The target is ferrous iron transport protein A from Bacillota.

Target sequence: MSSDVFLNQLKPGEEAVLIKISDTISTARRLAELGFLPGTKITCVLSKKSGETSAFDLRGTMIALRKEDSSQIAIHLLEGDNCRHDH

Starting binder: SKLDEIIELLEKDGVRVKPVIDEDNILTLYIYSSGNAEKFVDIADRLYEIVEKNKDLVKGYKPVDLIFIMKLNQ

Here is the predicted structure of the unmutated complex.
Amino acid sequence: MSSDVFLNQLKPGEEAVLIKISDTISTARRLAELGFLPGTKITCVLSKKSGETSAFDLRGTMIALRKEDSSQIAIHLLEGDNCRHDH
Amino acid sequence: SKLDEIIELLEKDGVRVKPVIDEDNILTLYIYSSGNAEKFVDIADRLYEIVEKNKDLVKGYKPVDLIFIMKLNQ
């Protein structure tokens, strides 16, 4: 349950694949129209330490999202953050 | 109009604002800025605050979405 990974947890330089957008955020339709769809690659460009807003690269366009929205977007982290795996 | 007023307030920060109203009467404000990613995020935070302080100018819409887009300097 709380072990899910969400877009607000993506650190600058990390890449992820979008899994789904929660139906509870009002901007879900706008985001889907911009290409926030399951399977789409997203890169975090900048994340403020205490800020509400982070910048993400999606299909060559930079988009800013507030934590309110990004915390409701489920993602799968790609290899950038996983390079220190214990196997 | 009230829509024109909120756009003028937002554009004082040096961005360009394009309003789009869809079939469901949802107002989306596409906000275009240039520069770097740090400036982009700072502007976004300021403009959210401006809209929050001026809700009366957009209260006829539900929801009002702000979409911040940065283009490369060309």
């Amino acid at each position: 349950m709380s072990s899910d990974v969400f877009l607000n947890q993506l650190k600058p330089g990390e890449e992820a694949v979008l899994i789904k957008i929660s139906d509870t955020i009002s901007t879900a339709r706008r985001l889907a129209e911009l290409g926030f769809l399951p399977g789409t690659k997203i890169t975090c460009v900048l994340s403020k330490k205490s800020g509400e807003t982070s910048a993400f690269d999606l299909r060559g366009t930079m988009i800013a999202l507030r934590k309110e929205d990004s915390s409701q977007i489920a993602i799968h982290l790609l290899e950038g953050d996983n390079c220190r795996h214990d196997h | 109009s009230k829509l024109d007023e909120i756009i003028e307030l937002l554009e004082k920060d040096g961005v360009r604002v394009k309003p789009v109203i869809d079939e469901d009467n949802i107002l989306t404000l596409y906000i275009y800025s240039s520069g770097n990613a740090e400036k982009f995020v700072d502007i976004a935070d300021r403009l959210y605050e401006i809209v929050e302080k001026n809700k009366d100018l957009v209260k006829g819409y539900k929801p009002v979405d702000l979409i911040f887009i940065m283009k490369l300097n060309q």

Nothing here has been tested at the bench: the structures and all effects on binding are computed.

The first variant, p.Thr28Ser in the binder's second strand, ranks about the same as the starting design, which remains the parent. Either side chain rests against target Arg30, so the threonine's methyl group appears dispensable.

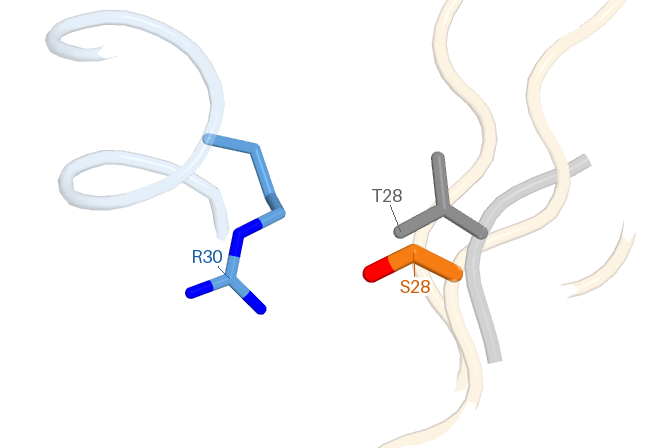
Close-up of p.Thr28Ser beside target Arg30, with the old side chain gray, the new one orange and target residues blue. Here and below, any dashes link polar atoms that lie close in one sampled model; the description keeps to bonds found in a majority of the models.

With p.Phe40Met + p.Ile67Phe + p.Ile69Met + p.Met70Pro, predicted affinity falls, and the parent stays. In the binder's third strand, Phe67 and Met69 reach target Leu34, but Pro70 loses the backbone hydrogen bond to target Met62. Proline has no amide hydrogen to donate, making it a plausible culprit. However, Met40 also gives up target Ala55, and binder Asp45 loses its salt bridge to target Lys48.

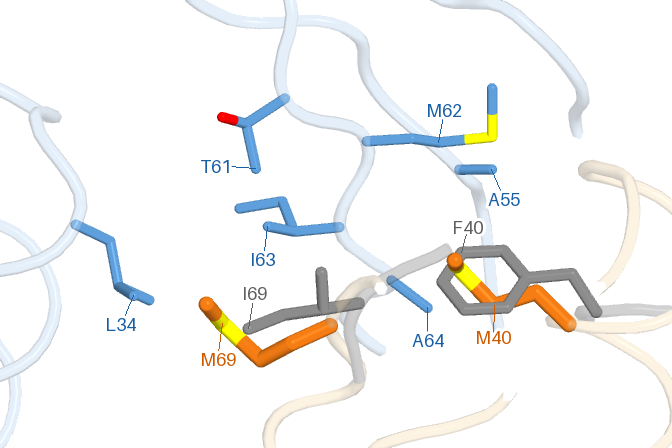
p.Phe40Met and p.Ile69Met with target Leu34, Ala55 and Thr61 to Ala64.

The single mutation p.Phe40Leu ranks better and becomes the parent. This residue, on the binder's second helix, keeps its contacts with target Met62, Ile63 and Ala64 while letting go of Ala55. Nearby, binder Ala37 now reaches target Val45, and binder Val41 reaches target Ser54. Leucine probably lets the helix settle more snugly while still covering the hydrophobic patch.

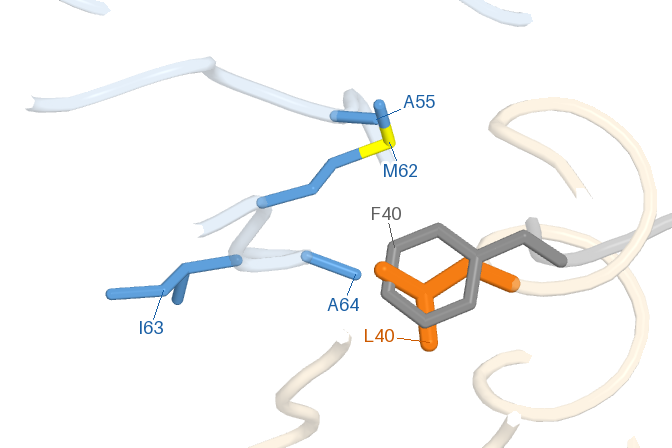
p.Phe40Leu with target Ala55, Met62, Ile63 and Ala64.

The modelled interface deteriorates sharply with p.Tyr30His + p.Ala37Val + p.Tyr48Trp, so all three are dropped. His30 only grazes target Arg30, which the tyrosine lay against. Val37 and Trp48 keep the same partners as their predecessors, but binder Leu40 loses target Ile63, and binder Val41 loses target Ser54. Added bulk may be nudging the helix out of its seat.

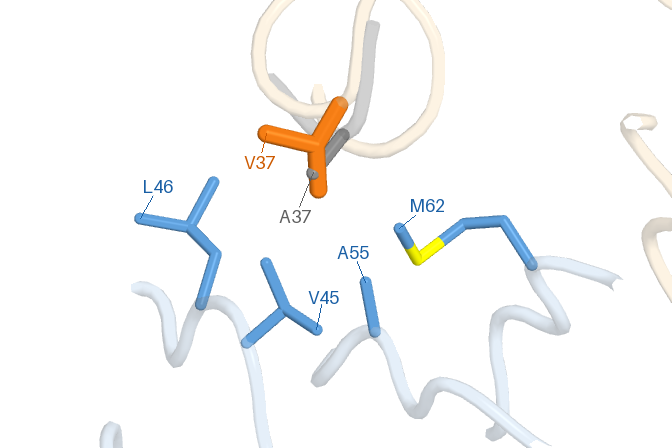
p.Ala37Val among target Val45, Leu46, Ala55 and Met62.

Variant p.Tyr48Arg + p.Asp65Leu + p.Ile67Phe is expected to be a stronger binder and takes over as parent. Phe67 adds target Leu31 to the Arg30 and Leu34 that isoleucine touched, so the ring covers more of the target helix. Leu65 leans on target Ser26, giving up the aspartate's hydrogen bond there and its contact with Thr27. Arg48 gains a hydrogen bond to target Thr53, though it sits near the like charge of target Arg66. Better hydrophobic coverage and the new bond could both contribute.

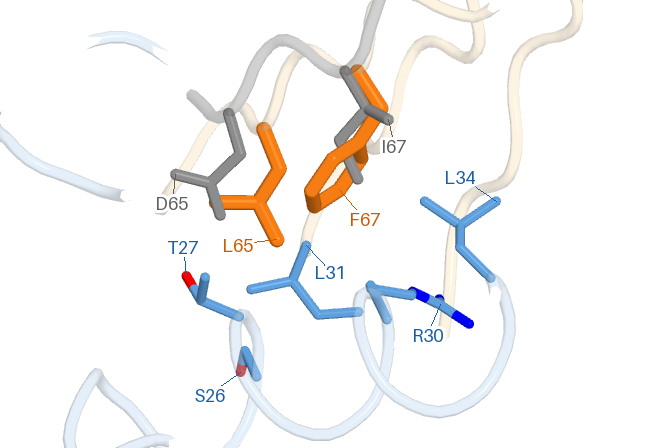
p.Ile67Phe and p.Asp65Leu against target Ser26, Thr27, Arg30, Leu31 and Leu34.

Predicted affinity falls steeply with p.Val20Pro, which is discarded. Val20, in the binder's first strand, hardly reaches target Arg30, and proline makes no lasting contact, so the effect is probably indirect. Proline may distort the strand: binder Asp22 loses its salt bridges to target Arg29 and Arg30, and a new one from binder Glu23 to Arg30 does not appear to compensate.

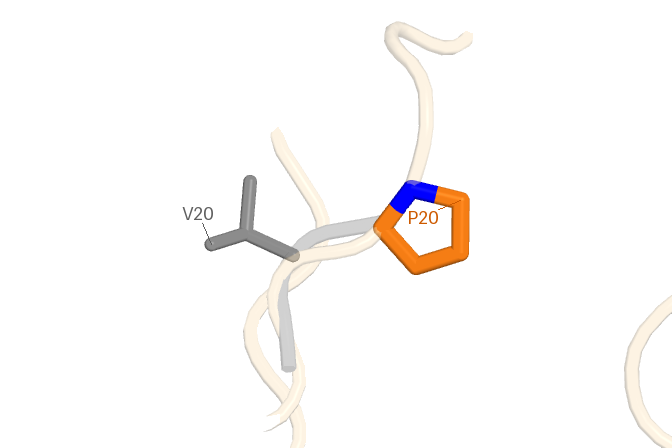
p.Val20Pro, with the old binder laid onto the new pose and no target residue near enough to draw.

Variant p.Ala37Leu + p.Val41Phe + p.Leu65Gln + p.Leu72His is inferior by the score and is not kept. Phe41 extends to target Ser47, Gln65 swaps target Ser26 for a hydrogen bond to Thr27, and His72 bonds to target Asp57. Leu37 finds no new partner, while binder Glu38 and Leu40 lose target Leu46 and Met62, respectively. Crowding under the helix may outweigh the added bonds.

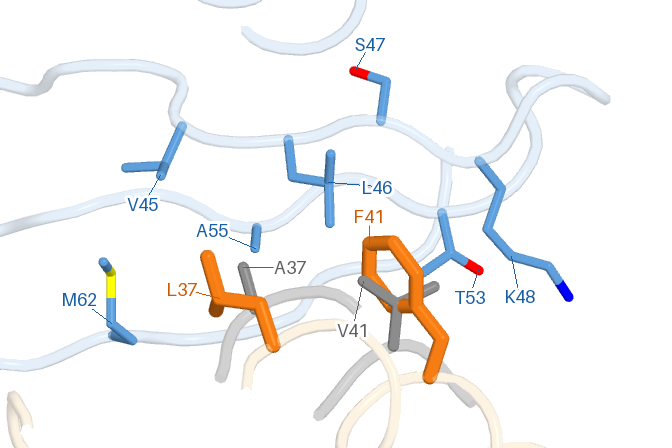
p.Val41Phe and p.Ala37Leu with target Val45 to Lys48, Thr53, Ala55 and Met62.

With p.Asp22Tyr + p.Thr28Ser + p.Ser34Lys + p.Leu72Arg, the modelled interface improves, giving a new parent. Tyr22 replaces salt bridges to target Arg29 and Arg30 with packing and a hydrogen bond to Arg30; aromatic rings often pair well with arginine. Ser28 loses the threonine's hydrogen bond to that same residue, and Lys34 has no stable target contact. Arg72 retains the backbone bond to target Gly60 but sheds the leucine's packing on Gly60 and Met62. The contacts don't clearly account for the gain.

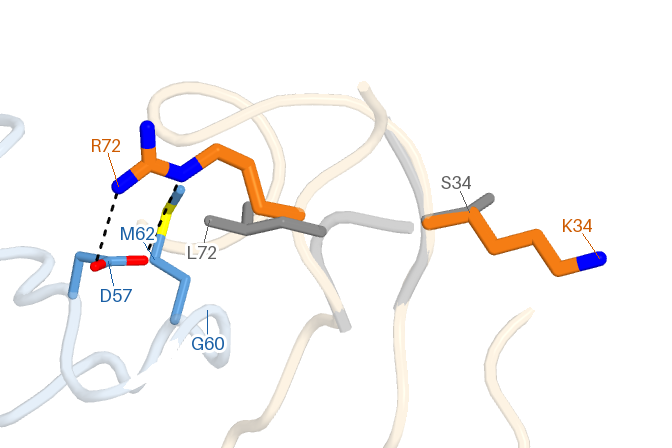
p.Leu72Arg and p.Ser34Lys, with target Asp57, Gly60 and Met62.

Variant p.Ile26Gly + p.Leu40Ile + p.Phe68Lys ranks much worse, and the parent stands. The pose shifts: Ile40 merely brushes target Ala64, and Lys68 lies by target Thr61, without the backbone bond Phe68 made to Ala64. Both the helix and the strand lose their footing, and Gly26 could loosen the binder's sheet as well.

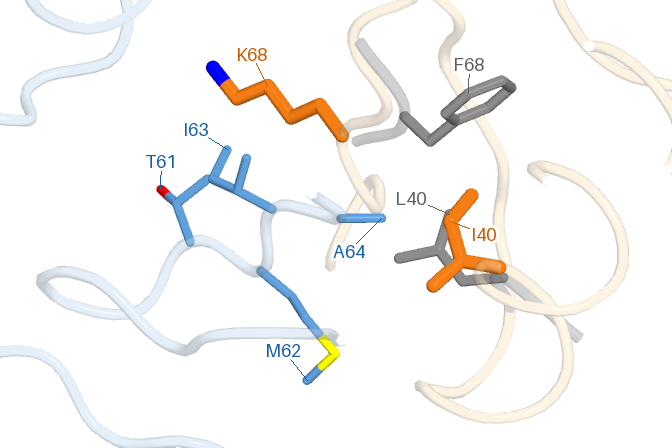
p.Phe68Lys and p.Leu40Ile near target Thr61 to Ala64, with the old binder laid onto the new pose.

On its own, p.Phe68Trp is expected to be a far weaker binder and is set aside. Trp68 lies against target Leu34 and Ile63, while the backbone bond to target Ala64 passes to binder Phe67. That suggests the strand has slipped by one residue. Binder Phe67, Tyr22 and Leu65 all lose interactions with the target helix, so the new packing comes at a high price.

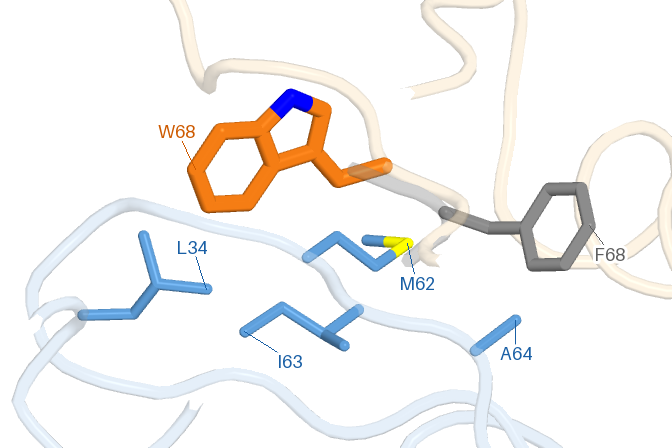
p.Phe68Trp with target Leu34, Met62, Ile63 and Ala64.

Predicted affinity is essentially unchanged by p.Lys71Ser, so the parent keeps its lysine. Both residues only skim the target around Gly60, which fits a position of little importance. Binder Met70 gains packing on target Met62, while binder Tyr22 loses its hydrogen bond to target Arg30, so that bond may not be essential.

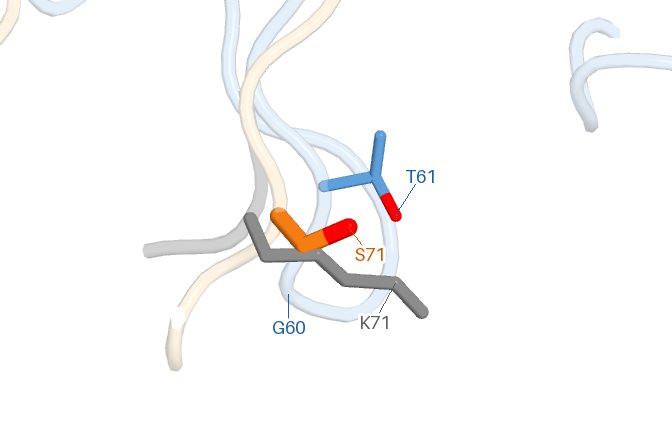
p.Lys71Ser beside target Gly60 and Thr61.

Variant p.Glu38Phe + p.Phe68Leu + p.Ile69Met ranks worse and is not carried forward. Phe38 touches target Leu46 just as glutamate did. The strand again seems to slide: Leu68 turns to target Leu34 and Ile63, while binder Phe67 and Met69 make the backbone bonds to target Ala64 and Met62. The salt bridge from binder Asp42 to target Lys48 also disappears.

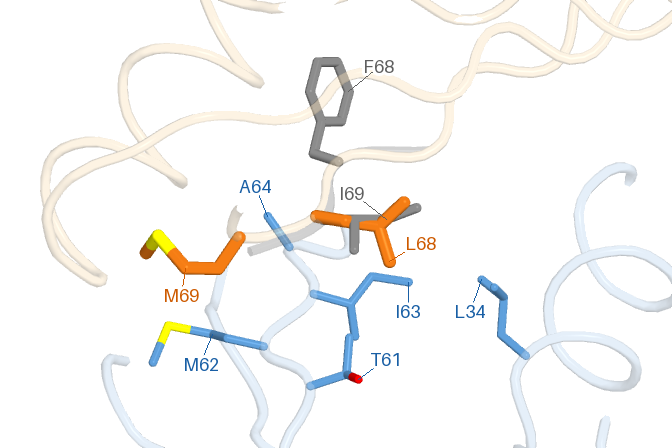
p.Phe68Leu and p.Ile69Met with target Leu34 and Thr61 to Ala64.

For p.Tyr22Phe + p.Ile26Lys + p.Asp42Glu, the modelled interface deteriorates badly, leaving the parent in place. Phe22 still lies against target Arg30 but has no hydroxyl to bond with it. Lys26 loses the isoleucine's faint contact with target Ser26. Glu42 keeps the negative charge yet fails to hold the salt bridge to target Lys48, suggesting that side-chain length matters there.

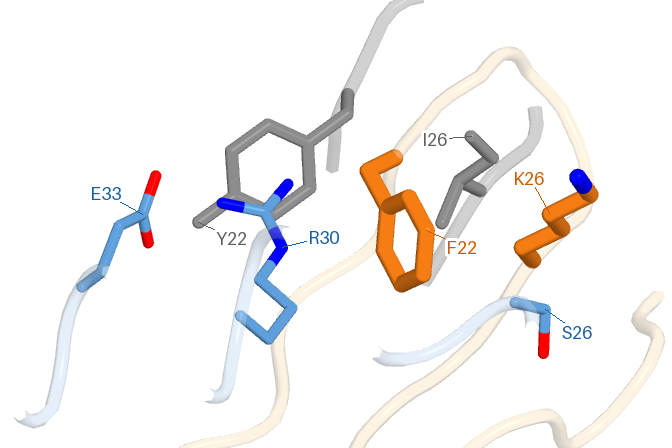
p.Tyr22Phe and p.Ile26Lys with target Ser26, Arg30 and Glu33.

Variant p.Tyr22Phe + p.Leu65Val + p.Phe67Gln + p.Phe68Leu is far inferior by the score and is dropped. Polar Gln67 touches only target Leu34, abandoning Arg30 and Leu31. Phe22 again lacks the hydrogen bond, and Val65 moves from target Ser26 to Arg30. Leu68 keeps the backbone bond to target Ala64 this time, so leucine need not shift the strand, although binder Arg72 loses its bond to target Gly60. Reduced hydrophobic cover probably contributes.

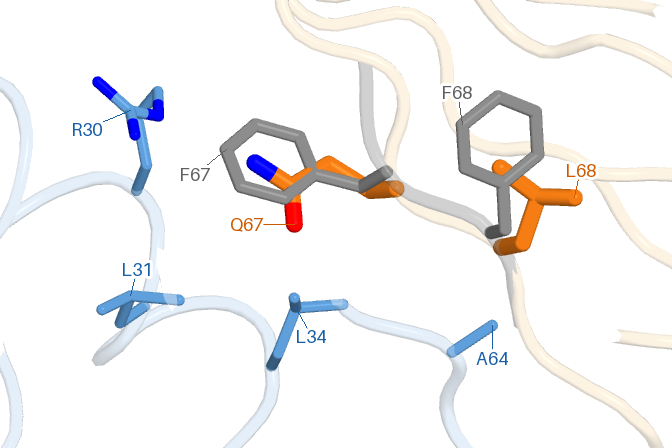
p.Phe67Gln and p.Phe68Leu with target Arg30, Leu31, Leu34 and Ala64.

With p.Tyr22Asp + p.Leu65Gln + p.Phe67Leu, predicted affinity falls, and the parent is retained. Asp22 restores a salt bridge to target Arg30, and Gln65 bonds to the backbone of target Ser26. But Leu67 reaches neither target Leu31 nor Leu34, and binder Tyr30 also loses Leu34. Polar gains at the rim apparently cannot replace that packing.

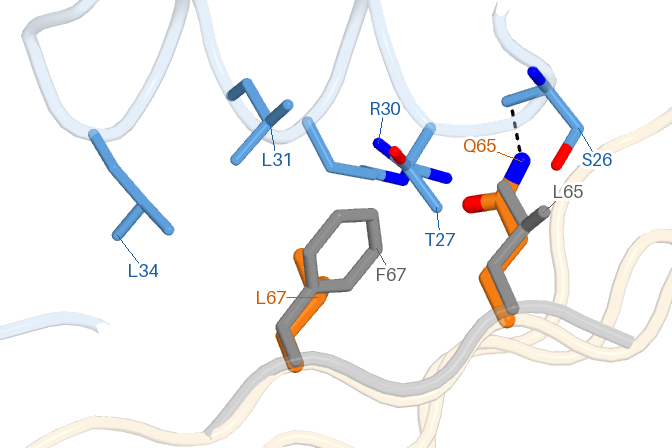
p.Phe67Leu and p.Leu65Gln against target Ser26, Thr27, Arg30, Leu31 and Leu34.

Variant p.Asp42Glu + p.Arg48Ala + p.Ile69Val ranks far below the parent and is discarded. Glu42 again misses target Lys48, and Ala48 cannot bond to target Thr53, although it removes the like-charge pairing with target Arg66. The pose moves, with Val69 leaving target Leu34 for a backbone bond to Met62. Losing two polar anchors on the helix may help the binder slide.

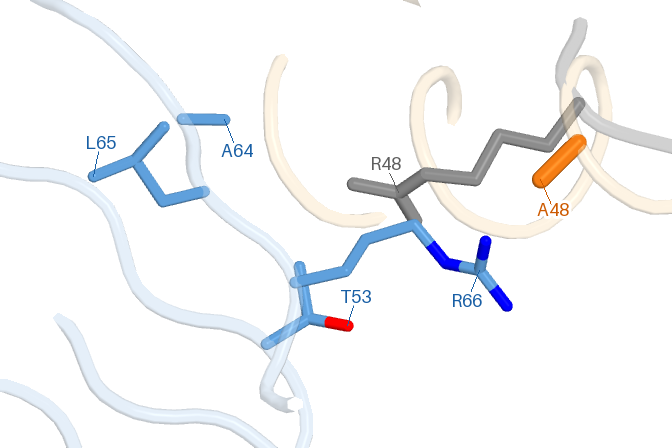
p.Arg48Ala with target Thr53, Ala64, Leu65 and Arg66.

Variant p.Leu40Arg + p.Leu65Tyr + p.Ile69Met is expected to bind far more weakly and is not kept. No reliable pose emerges, so new contacts cannot be assigned. In the parent, Leu40 covers target Met62 to Ala64, Leu65 touches target Ser26, and Ile69 meets target Leu34. A charged arginine on the hydrophobic patch is a reasonable suspect, though untested alone.

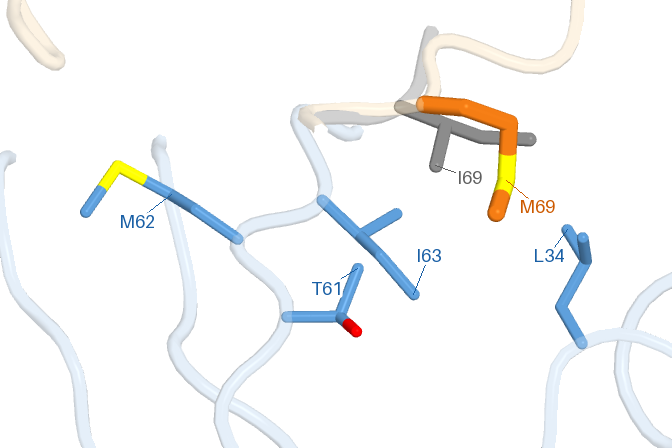
p.Ile69Met with target Leu34, Thr61, Met62 and Ile63.

The best design overall carries p.Asp22Tyr + p.Thr28Ser + p.Ser34Lys + p.Phe40Leu + p.Tyr48Arg + p.Asp65Leu + p.Ile67Phe + p.Leu72Arg. It ranks far better than the start, and its interface is predicted with confidence.

Final binder: SKLDEIIELLEKDGVRVKPVIYEDNILSLYIYSKGNAEKLVDIADRLREIVEKNKDLVKGYKPVLLFFIMKRNQ

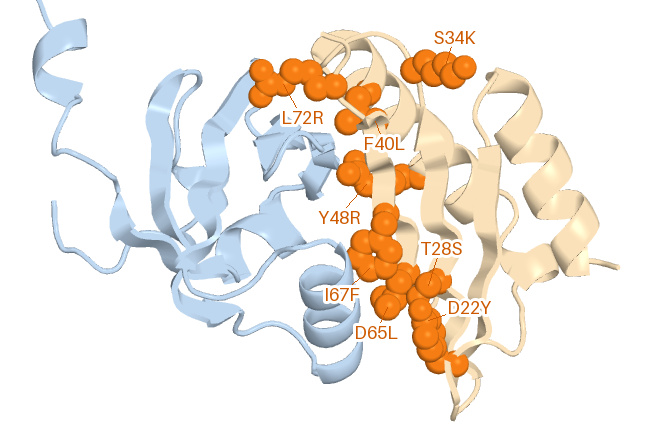
The whole final complex, with the target pale blue, the binder pale orange and side chains that differ from the start as orange spheres.

The predictions favor a binder strand paired with the target's, with backbone bonds from binder Phe68, Met70 and Arg72 to target Ala64, Met62 and Gly60. Against the target helix, they favor phenylalanine at binder position 67 to span target Arg30, Leu31 and Leu34, supported by binder Ile69, Leu65, Tyr30 and Tyr22.

On the binder helix, leucine beats phenylalanine at 40, and compact Ala37 and Val41 appear to suit the surface around target Leu46. The preferred polar anchors are binder Asp42 for target Lys48, and binder Asp45 and Arg48 for target Thr53. Binder positions 28 and 71 tolerate serine.

The clearest things to avoid in the binder are proline at 20 and tryptophan at 68, each costly alone. Evidence from combined mutations also argues, less firmly, against proline at 70, charge at 40, more bulk at 37 or 41, glutamate at 42, and a smaller or polar residue at 67.